Engineer: The target is competence protein ComFB from Spongiibacteraceae, possibly a single domain of it: MLLNEDITNFIEILVEEEFDAQGIADKHDTEYVQDLFCITLNQLPPHYVRSTIDVRINLTPEHRGELAQKITTAMNMGHEILHANRRGTVRNN

The starting binder is an antibody Fv, numbered sequentially along each chain: VH: EVQLVQSGAEVKKPGESLKISCKGSGYKFTSYIIGWVRQMPGKGLEWMGDIDASSSSAYYSEKFKVQVTISADKSISTAYLQWSSLKASDTAMYYCARLSLFGTDRYTYWGQGTLVTVSS VL: DIVMTQTPLSLSVTPGQPASISCRSSQSVTTSNGYSFLHWYLQKPGQSPQLLIYEASKRFEGVPDRFSGSGSGTDFTLKISRVEAEDVGVYYCMQSYSAPFTFGQGTKVEIK

Backbone model:
């Protein structure tokens, strides 16, 4: 039995959905997209669950809006970090 | 790319059982909720219920709760909609769709639909 | 259950002309902090539904900017600034504020 089998980081799901909604993969090269994903996730506390439907039941609409804003802020910070690194030197990751 | 591929059209008689499928690909199937939506001939869309593929926890519309069973087999990335005894009134198009939860709940990726015809 | 009422139920539009579809819910689908659980779908002839607008006013990726949504609370509007032949189909609003999730009756848009 793998300990992480059927365990999901709910935050990772939400970040992936926002990347899709913004078309991030269509606007940037693969390395940038993956770097942004890592940088974004590393700014956010993970929320591990065994059932994502339970999160829907337990989060209020206000909490969901607050979380969406935290993710958006983290993505914006990630863009700034990557733009600063690319201005100074070429970065492979 | 995210894809949901449903099983083919069915022609059945009243009283027969049926299980239709929705196979997800291009994403981690167990991380996302799959919903089922009915569209009766010439009518609009009706939500039937959702399933969390990881836990197999299903959440039903009260209208459909005793009429169908929603299930999943995560080992083959497939959700199911099942009748134990079909009625002529079950004649409809059935869609599966993946639920997105960022901010609000909404269905972003849809299967192609499965037409079920139940007639004598 | 939240009842979603669309008007009109049918529209015939000259190509290049605007179209406007109204959706009214029997109770508010907007939270006190401004999140609207109201979405718009298009079902083209012979196809499955596709997401156009989510959260009342946000366009999904790949949706042309001639589509716009507005509204809050119980009253919502989808606008197409210039209808094109590929916009033909049935438009549905949907609420996901509370289960059961419910759709409007649909608005059929045709080119005349």
């Amino acid at each position: 039995m793998l300990l992480n089998e059927d365990i999901t980081n709910f935050i990772e799901i939400l970040v992936e959905e926002e990347f899709d909604a913004q078309g991030i993969a269509d606007k940037h090269d693969t390395e940038y997209v993956q770097d942004l994903f890592c940088i974004t996730l590393n700014q956010l506390p993970p929320h591990y669950v065994r059932s994502t439907i339970d999160v829907r039941i337990n989060l209020t609409p206000e909490h969901r809006g607050e979380l969406a804003q935290k993710i958006t802020t983290a993505m914006n910070m990630g863009h700034e970090i990557l733009h600063a690194n690319r201005r100074g030197t070429v970065r492979n990751n | 790319e995210v894809q949901l591929v449903q099983s083919g059209a069915e022609v059945k008689k009243p009283g027969e059982s049926l299980k239709i499928s929705c196979k997800g690909s291009g994403y981690k199937f167990t991380s996302y909720i799959i919903g089922w939506v009915r569209q009766m001939p010439g009518k609009g869309l009706e939500w039937m219920g959702d399933i969390d593929a990881s836990s197999s926890s299903a959440y039903y519309s009260e209208k459909f709760k005793v009429q169908v069973t929603i299930s999943a087999d995560k080992s083959i990335s497939t959700a199911y909609l099942q009748w134990s005894s079909l009625k002529a009134s079950d004649t409809a198009m059935y869609y599966c769709a993946r639920l997105s939860l960022f901010g609000t709940d909404r269905y972003t990726y849809w299967g192609q639909g499965t037409l079920v015809t139940v007639s004598s | 259950d939240i009842v979603m009422t669309q008007t009109p139920l049918s529209l015939s539009v000259t190509p290049g002309q605007p179209a406007s579809i109204s959706c009214r819910s029997s109770q508010s689908v907007t939270t006190s902090n401004g999140y609207s659980f109201l979405h718009w779908y298009l079902q083209k002839p012979g196809q499955s539904p596709q997401l156009l607008i989510y959260e009342a006013s946000k366009r999904f990726e790949g949706v042309p900017d001639r589509f716009s949504g507005s509204g809050s609370g119980t009253d919502f509007t989808l606008k197409i600034s210039r209808v094109e032949a590929e916009d033909v189909g049935v438009y549905y609003c949907m609420q996901s504020y509370s289960a059961p999730f419910t759709f409007g009756q649909g608005t059929k848009v045709e080119i005349k």

Where does it sit?

Analyst: On a mostly helical surface. The target presents an acidic helix around E16 and E17, a stretch from S51 to I57, and a helix running from P61 to T72. The heavy chain reaches all three, while light CDR-L1 lies along the last. Every structure and outcome here comes from computing and assessing modelled interfaces, and none is measured.

Engineer: What happens with heavy Y32->S/G103->D, in CDR-H1 and CDR-H3?

Analyst: Predicted affinity falls sharply, so the starting design remains the parent. Heavy Y32 lies against target I13 and E17 and hydrogen-bonds to E16, while heavy G103 grazes target R64 and A68. The variant cannot be placed reliably. Losing the ring or crowding the loop with a carboxylate could each be responsible.

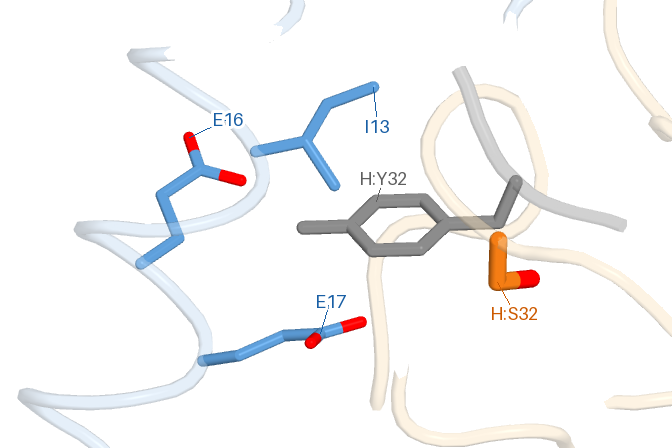
Heavy Y32->S beside target I13, E16 and E17, with the old side chain gray, the new one orange and target residues blue. Each close-up shows one of several predicted models, with close polar atoms joined by dashes; the text follows the consensus of the predictions, so the two can differ.

Engineer: And heavy K28->G/T104->R, in the same loops?

Analyst: It underperforms in silico and is dropped. In the parent, heavy K28 only brushes target I7, and heavy T104 target R64. The variant's pose is uncertain, so repulsion between the new arginine and target R64 is only a guess.

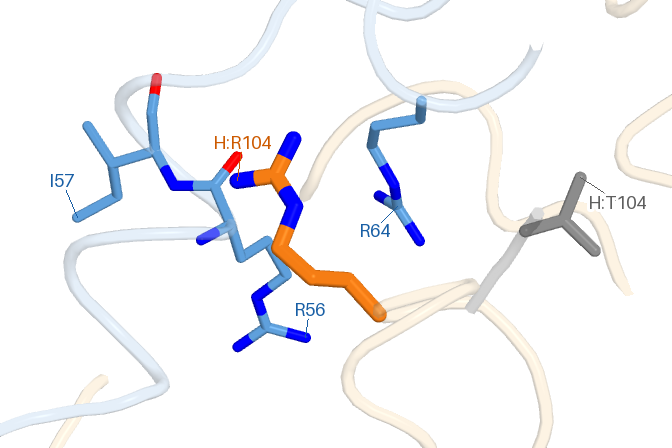
Heavy T104->R, overlaid on the parent's pose, with target R56, I57 and R64.

Engineer: What about heavy Y32->N/light Y54->W, which includes a framework position?

Analyst: Predicted affinity is about level, and the parent stays. Asparagine keeps none of the tyrosine's steady contacts, and light 54 trades a faint touch on target A21 for one on E18. Elsewhere, light S32 gains hydrogen bonding to target E62. Unless that compensates, the heavy Y32 ring seems dispensable, which casts some suspicion on the earlier heavy G103->D.

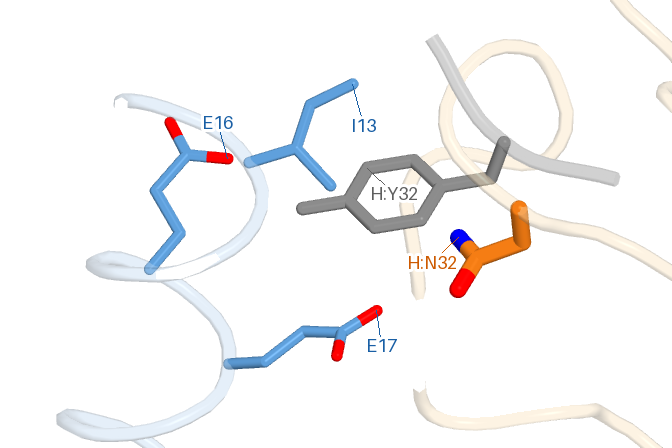
Heavy Y32->N with target I13, E16 and E17.

Engineer: How does heavy G103->A/light A99->I do, in CDR-H3 and CDR-L3?

Analyst: It outperforms the parent in silico, and both edits carry forward. Heavy A103 skims target R64 and A68 as glycine does. Light I99 just reaches target R56, where alanine has no steady contact. Light S32 also gains hydrogen bonding to target E62, and light N33 meets target G65. Alanine may stiffen its loop and isoleucine may fill space, but their contributions cannot be separated.

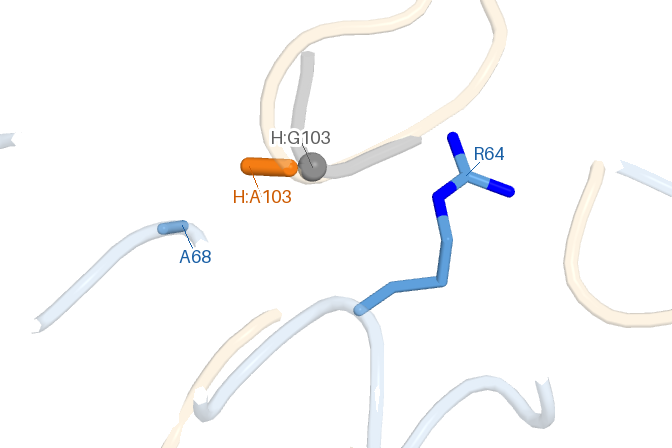
Heavy G103->A with target R64 and A68.

Engineer: What does heavy D105->P do in CDR-H3?

Analyst: Predicted affinity falls, so aspartate stays. It forms salt bridges with target R56 and R64, whereas proline merely rests against R64. Heavy D52 also loses its hydrogen bond to the target I53 backbone. Those arginines probably favor a negative partner, though proline may distort the loop as well.

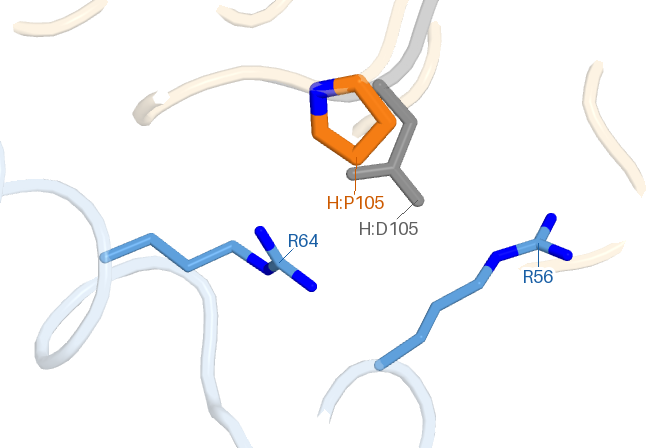
Heavy D105->P with target R56 and R64.

Engineer: And heavy D52->K/Y59->L, both in CDR-H2?

Analyst: This variant underperforms in silico and is set aside. Heavy D52 hydrogen-bonds to target S51 and the backbone of T52 and I53. Lysine still finds backbone at S51 and I53, but heavy S55 loses its bond to target S51, and heavy framework K74 its salt bridge to target D6. Leucine at heavy 59 only grazes target I57, which tyrosine leans on. The long lysine plausibly upsets a network suited to a short acid, but either edit could contribute.

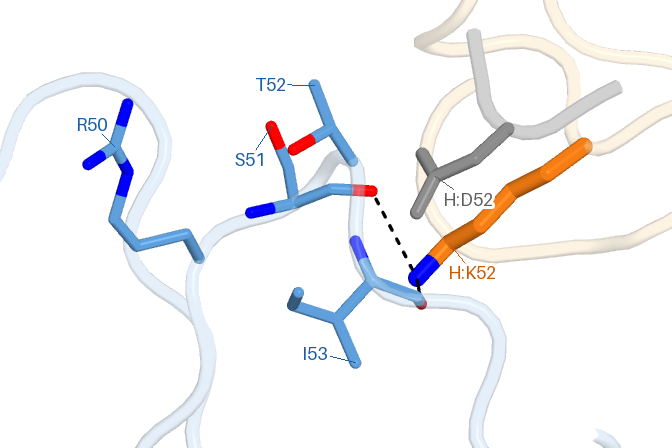
Heavy D52->K with target R50, S51, T52 and I53.

Engineer: What about heavy Y59->I alone?

Analyst: There is little change in silico, and the parent keeps tyrosine. Isoleucine holds the contact with target I57 and adds I53, so a branched hydrocarbon seems adequate against this nonpolar patch. That points toward lysine as the previous problem, though leucine and isoleucine need not behave alike.

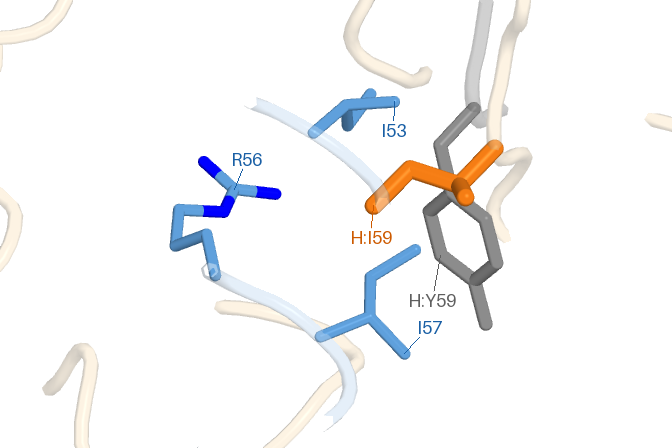
Heavy Y59->I with target I53, R56 and I57.

Engineer: How does light T31->S/Y35->R fare in CDR-L1?

Analyst: It roughly matches the parent in silico and is not adopted. Light 31 loosens against target P61 and E62, as does light 35 against G65 and A68. Meanwhile heavy Y59, S100 and Y109 gain hydrogen bonds to target D54, E17 and D20 respectively, and heavy D52 loses its bond to target S51. Gains and losses may cancel.

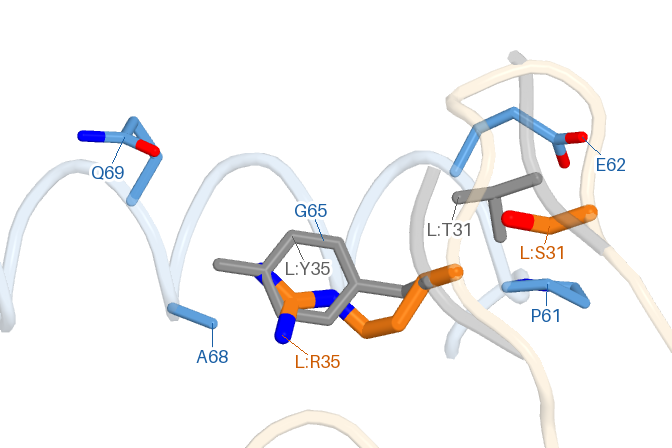
Light T31->S/Y35->R with target P61, E62, G65, A68 and Q69.

Engineer: What comes of heavy L101->K/F102->H in CDR-H3?

Analyst: A steep fall in predicted affinity, and neither edit is kept. Heavy F102 nestles among target L14, E18, A68 and I71, spanning two helices, while the smaller, more polar histidine hardly engages. Lysine at heavy 101 abandons leucine's contact with target R56 for I13 and T52. The pair's backbone hydrogen bonds to target E17 and R64 vanish too. The loop tip apparently loses its hydrophobic seat, and a new hydrogen bond to target T52 does not make up for it.

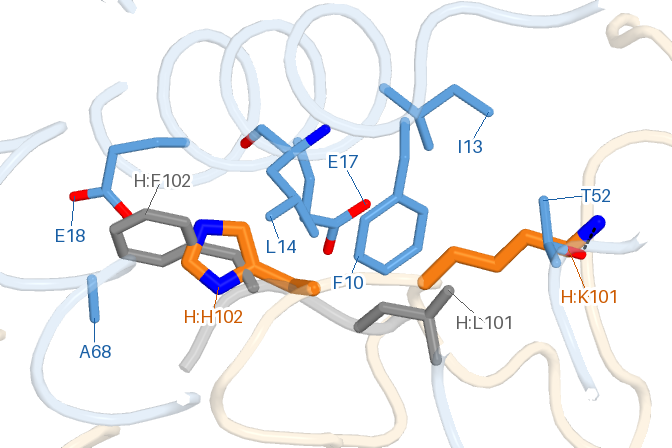
Heavy L101->K/F102->H with target I13, L14, E17, E18, T52 and A68.

Engineer: And heavy S31->R/S100->A, in CDR-H1 and CDR-H3?

Analyst: Predicted affinity rises, making this the new parent. Arginine keeps serine's contact with target I13 and is long enough to form salt bridges with E12 and E16. Heavy 100 only brushes target E17 either way. Charge pairing with the acidic helix is the likelier explanation, although no variant isolates it.

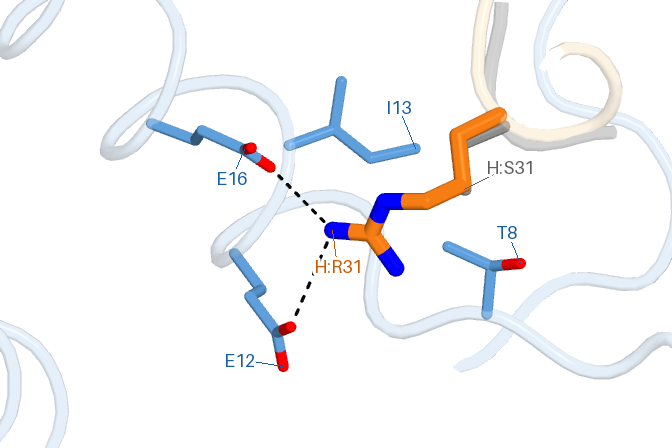
Heavy S31->R with target T8, E12, I13 and E16.

Engineer: What about heavy F102->M/light Y54->L?

Analyst: It underperforms by a wide margin in silico, so the parent stands. The contacts do not explain this: methionine meets the same target residues as phenylalanine and keeps the backbone bond to E17, while light 54 stays marginal beside target A21. A flat, rigid ring may fill the space between the helices better than a flexible chain, but the framework edit cannot be excluded.

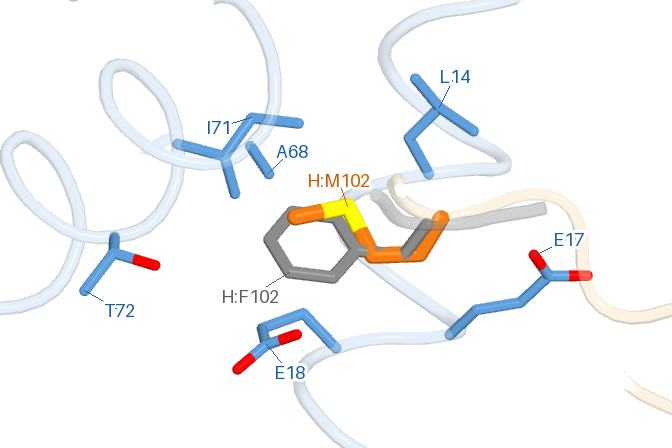
Heavy F102->M with target L14, E17, E18, A68, I71 and T72.

Engineer: What does heavy K28->R do in CDR-H1?

Analyst: Predicted affinity holds about steady, and lysine stays. It has no stable target contact in this parent, and arginine only just reaches target E12. Exchanging positive side chains at the rim seems to matter little.

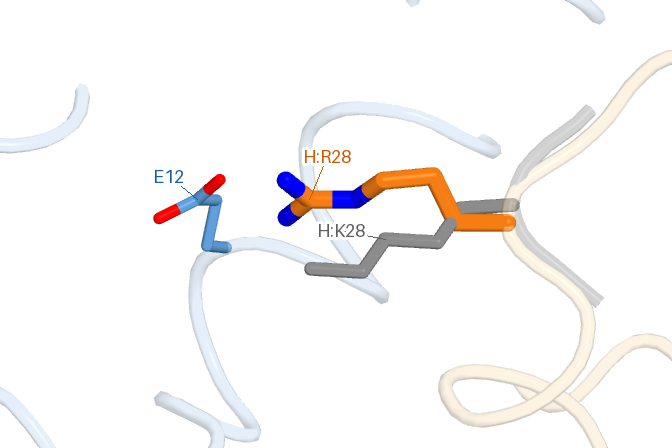
Heavy K28->R with target E12.

Engineer: And light Y35->T/E61->F, in CDR-L1 and CDR-L2?

Analyst: The result is about even in silico, leaving the parent in place. Threonine gives up target A68 but hydrogen-bonds to the G65 backbone. Phenylalanine removes a negative charge near target D26, lies along Q22, G23, D26 and K27, and bonds backbone to backbone with A21. However, heavy F102 loses its backbone bond to target E17. More contact at the edge may be offset by that loss at the center.

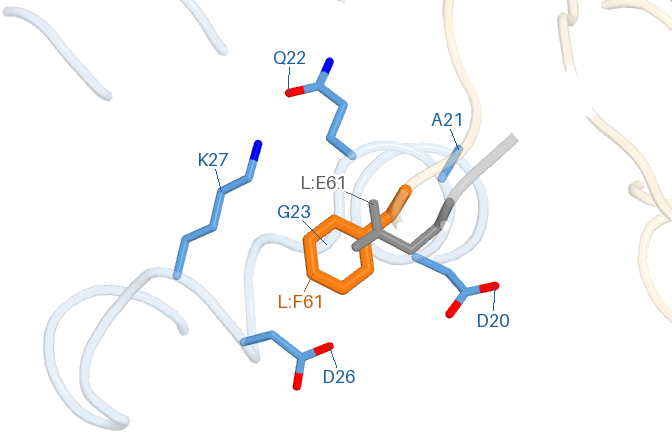
Light E61->F with target A21, Q22, G23, D26 and K27.

Engineer: How does light Y97->W fare in CDR-L3?

Analyst: It outperforms the parent in silico and is carried forward. Both rings rest against target P61, so the contacts show no new partner. Aromatic faces pair well with proline rings, and the broader tryptophan may cover this one more fully.

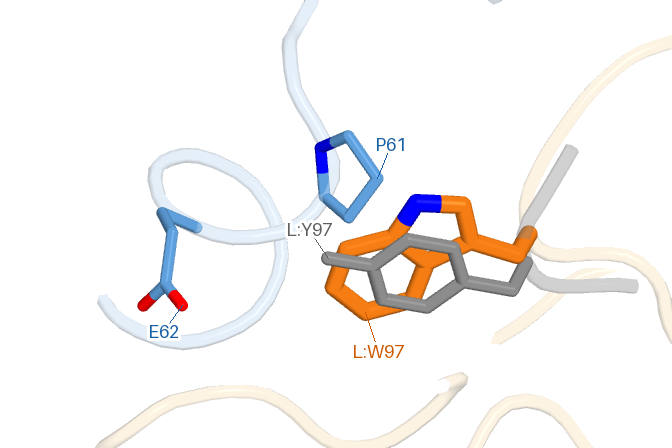
Light Y97->W with target P61 and E62.

Engineer: What happens with heavy I33->D in CDR-H1?

Analyst: Predicted affinity falls a long way, and isoleucine is retained. It makes a nonpolar contact with target I53. Aspartate still touches I53 and adds a hydrogen bond to target T52 and a salt bridge to R56. Stripping water from the carboxylate may cost more than those bonds return, especially with heavy D50, D52 and D105 already serving this stretch.

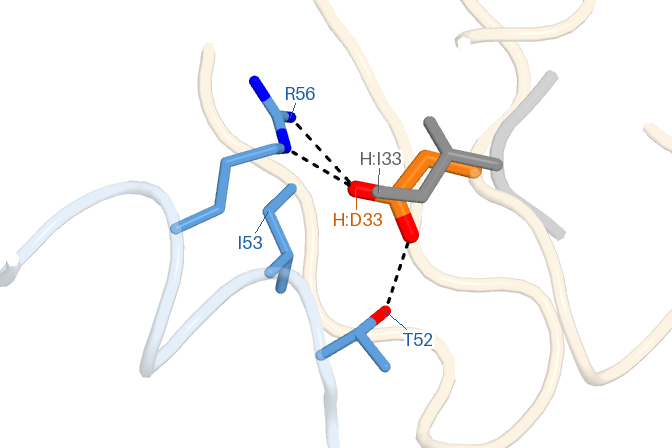
Heavy I33->D with target T52, I53 and R56.

Engineer: Which design comes out best overall?

Analyst: The one carrying heavy S31->R/S100->A/G103->A and light Y97->W/A99->I. It far outperforms the start in silico, with moderate confidence in its modelled interface. Its sequence is: VH: EVQLVQSGAEVKKPGESLKISCKGSGYKFTRYIIGWVRQMPGKGLEWMGDIDASSSSAYYSEKFKVQVTISADKSISTAYLQWSSLKASDTAMYYCARLALFATDRYTYWGQGTLVTVSS VL: DIVMTQTPLSLSVTPGQPASISCRSSQSVTTSNGYSFLHWYLQKPGQSPQLLIYEASKRFEGVPDRFSGSGSGTDFTLKISRVEAEDVGVYYCMQSWSIPFTFGQGTKVEIK

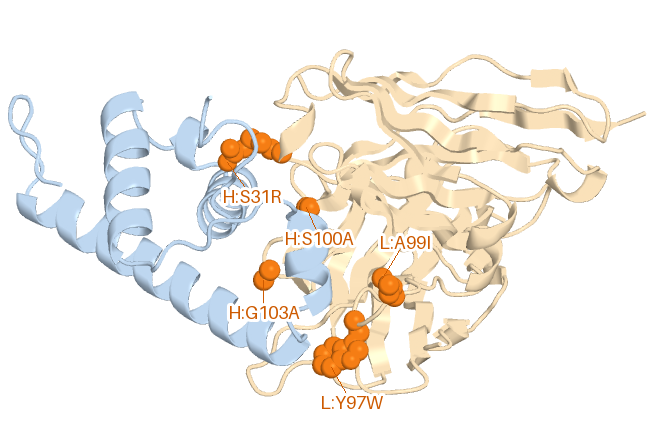
The whole final complex, with the target pale blue, the binder pale orange and side chains that differ from the start as orange spheres.

Engineer: So what does this target want from a binder?

Analyst: The predictions favor a hydrophobic CDR-H3 tip, with heavy L101 beside target R56 and the heavy F102 ring among target L14, A68 and I71. Around it they favor matched charges: heavy R31 for target E12 and E16, heavy D50 and D105 for target R56, and the latter for R64 too. A short acid at heavy 52 appears to suit the target's S51 to I53 segment.

Nonpolar patches are predicted to prefer isoleucine at heavy 33 against target I53 and tryptophan at light 97 against target P61. Alanines at heavy 100 and 103 and isoleucine at light 99 belong to the favored set, though like heavy R31 they are supported only by paired edits. Heavy 59 and light 35 tolerate some variation.

The predictions argue against a polar CDR-H3 tip, proline at heavy 105 and aspartate at heavy 33, and less certainly against methionine at heavy 102 or lysine at heavy 52. Extra contacts alone do not reliably raise predicted affinity, so the safer course is to preserve the hydrophobic center and pair charges around it.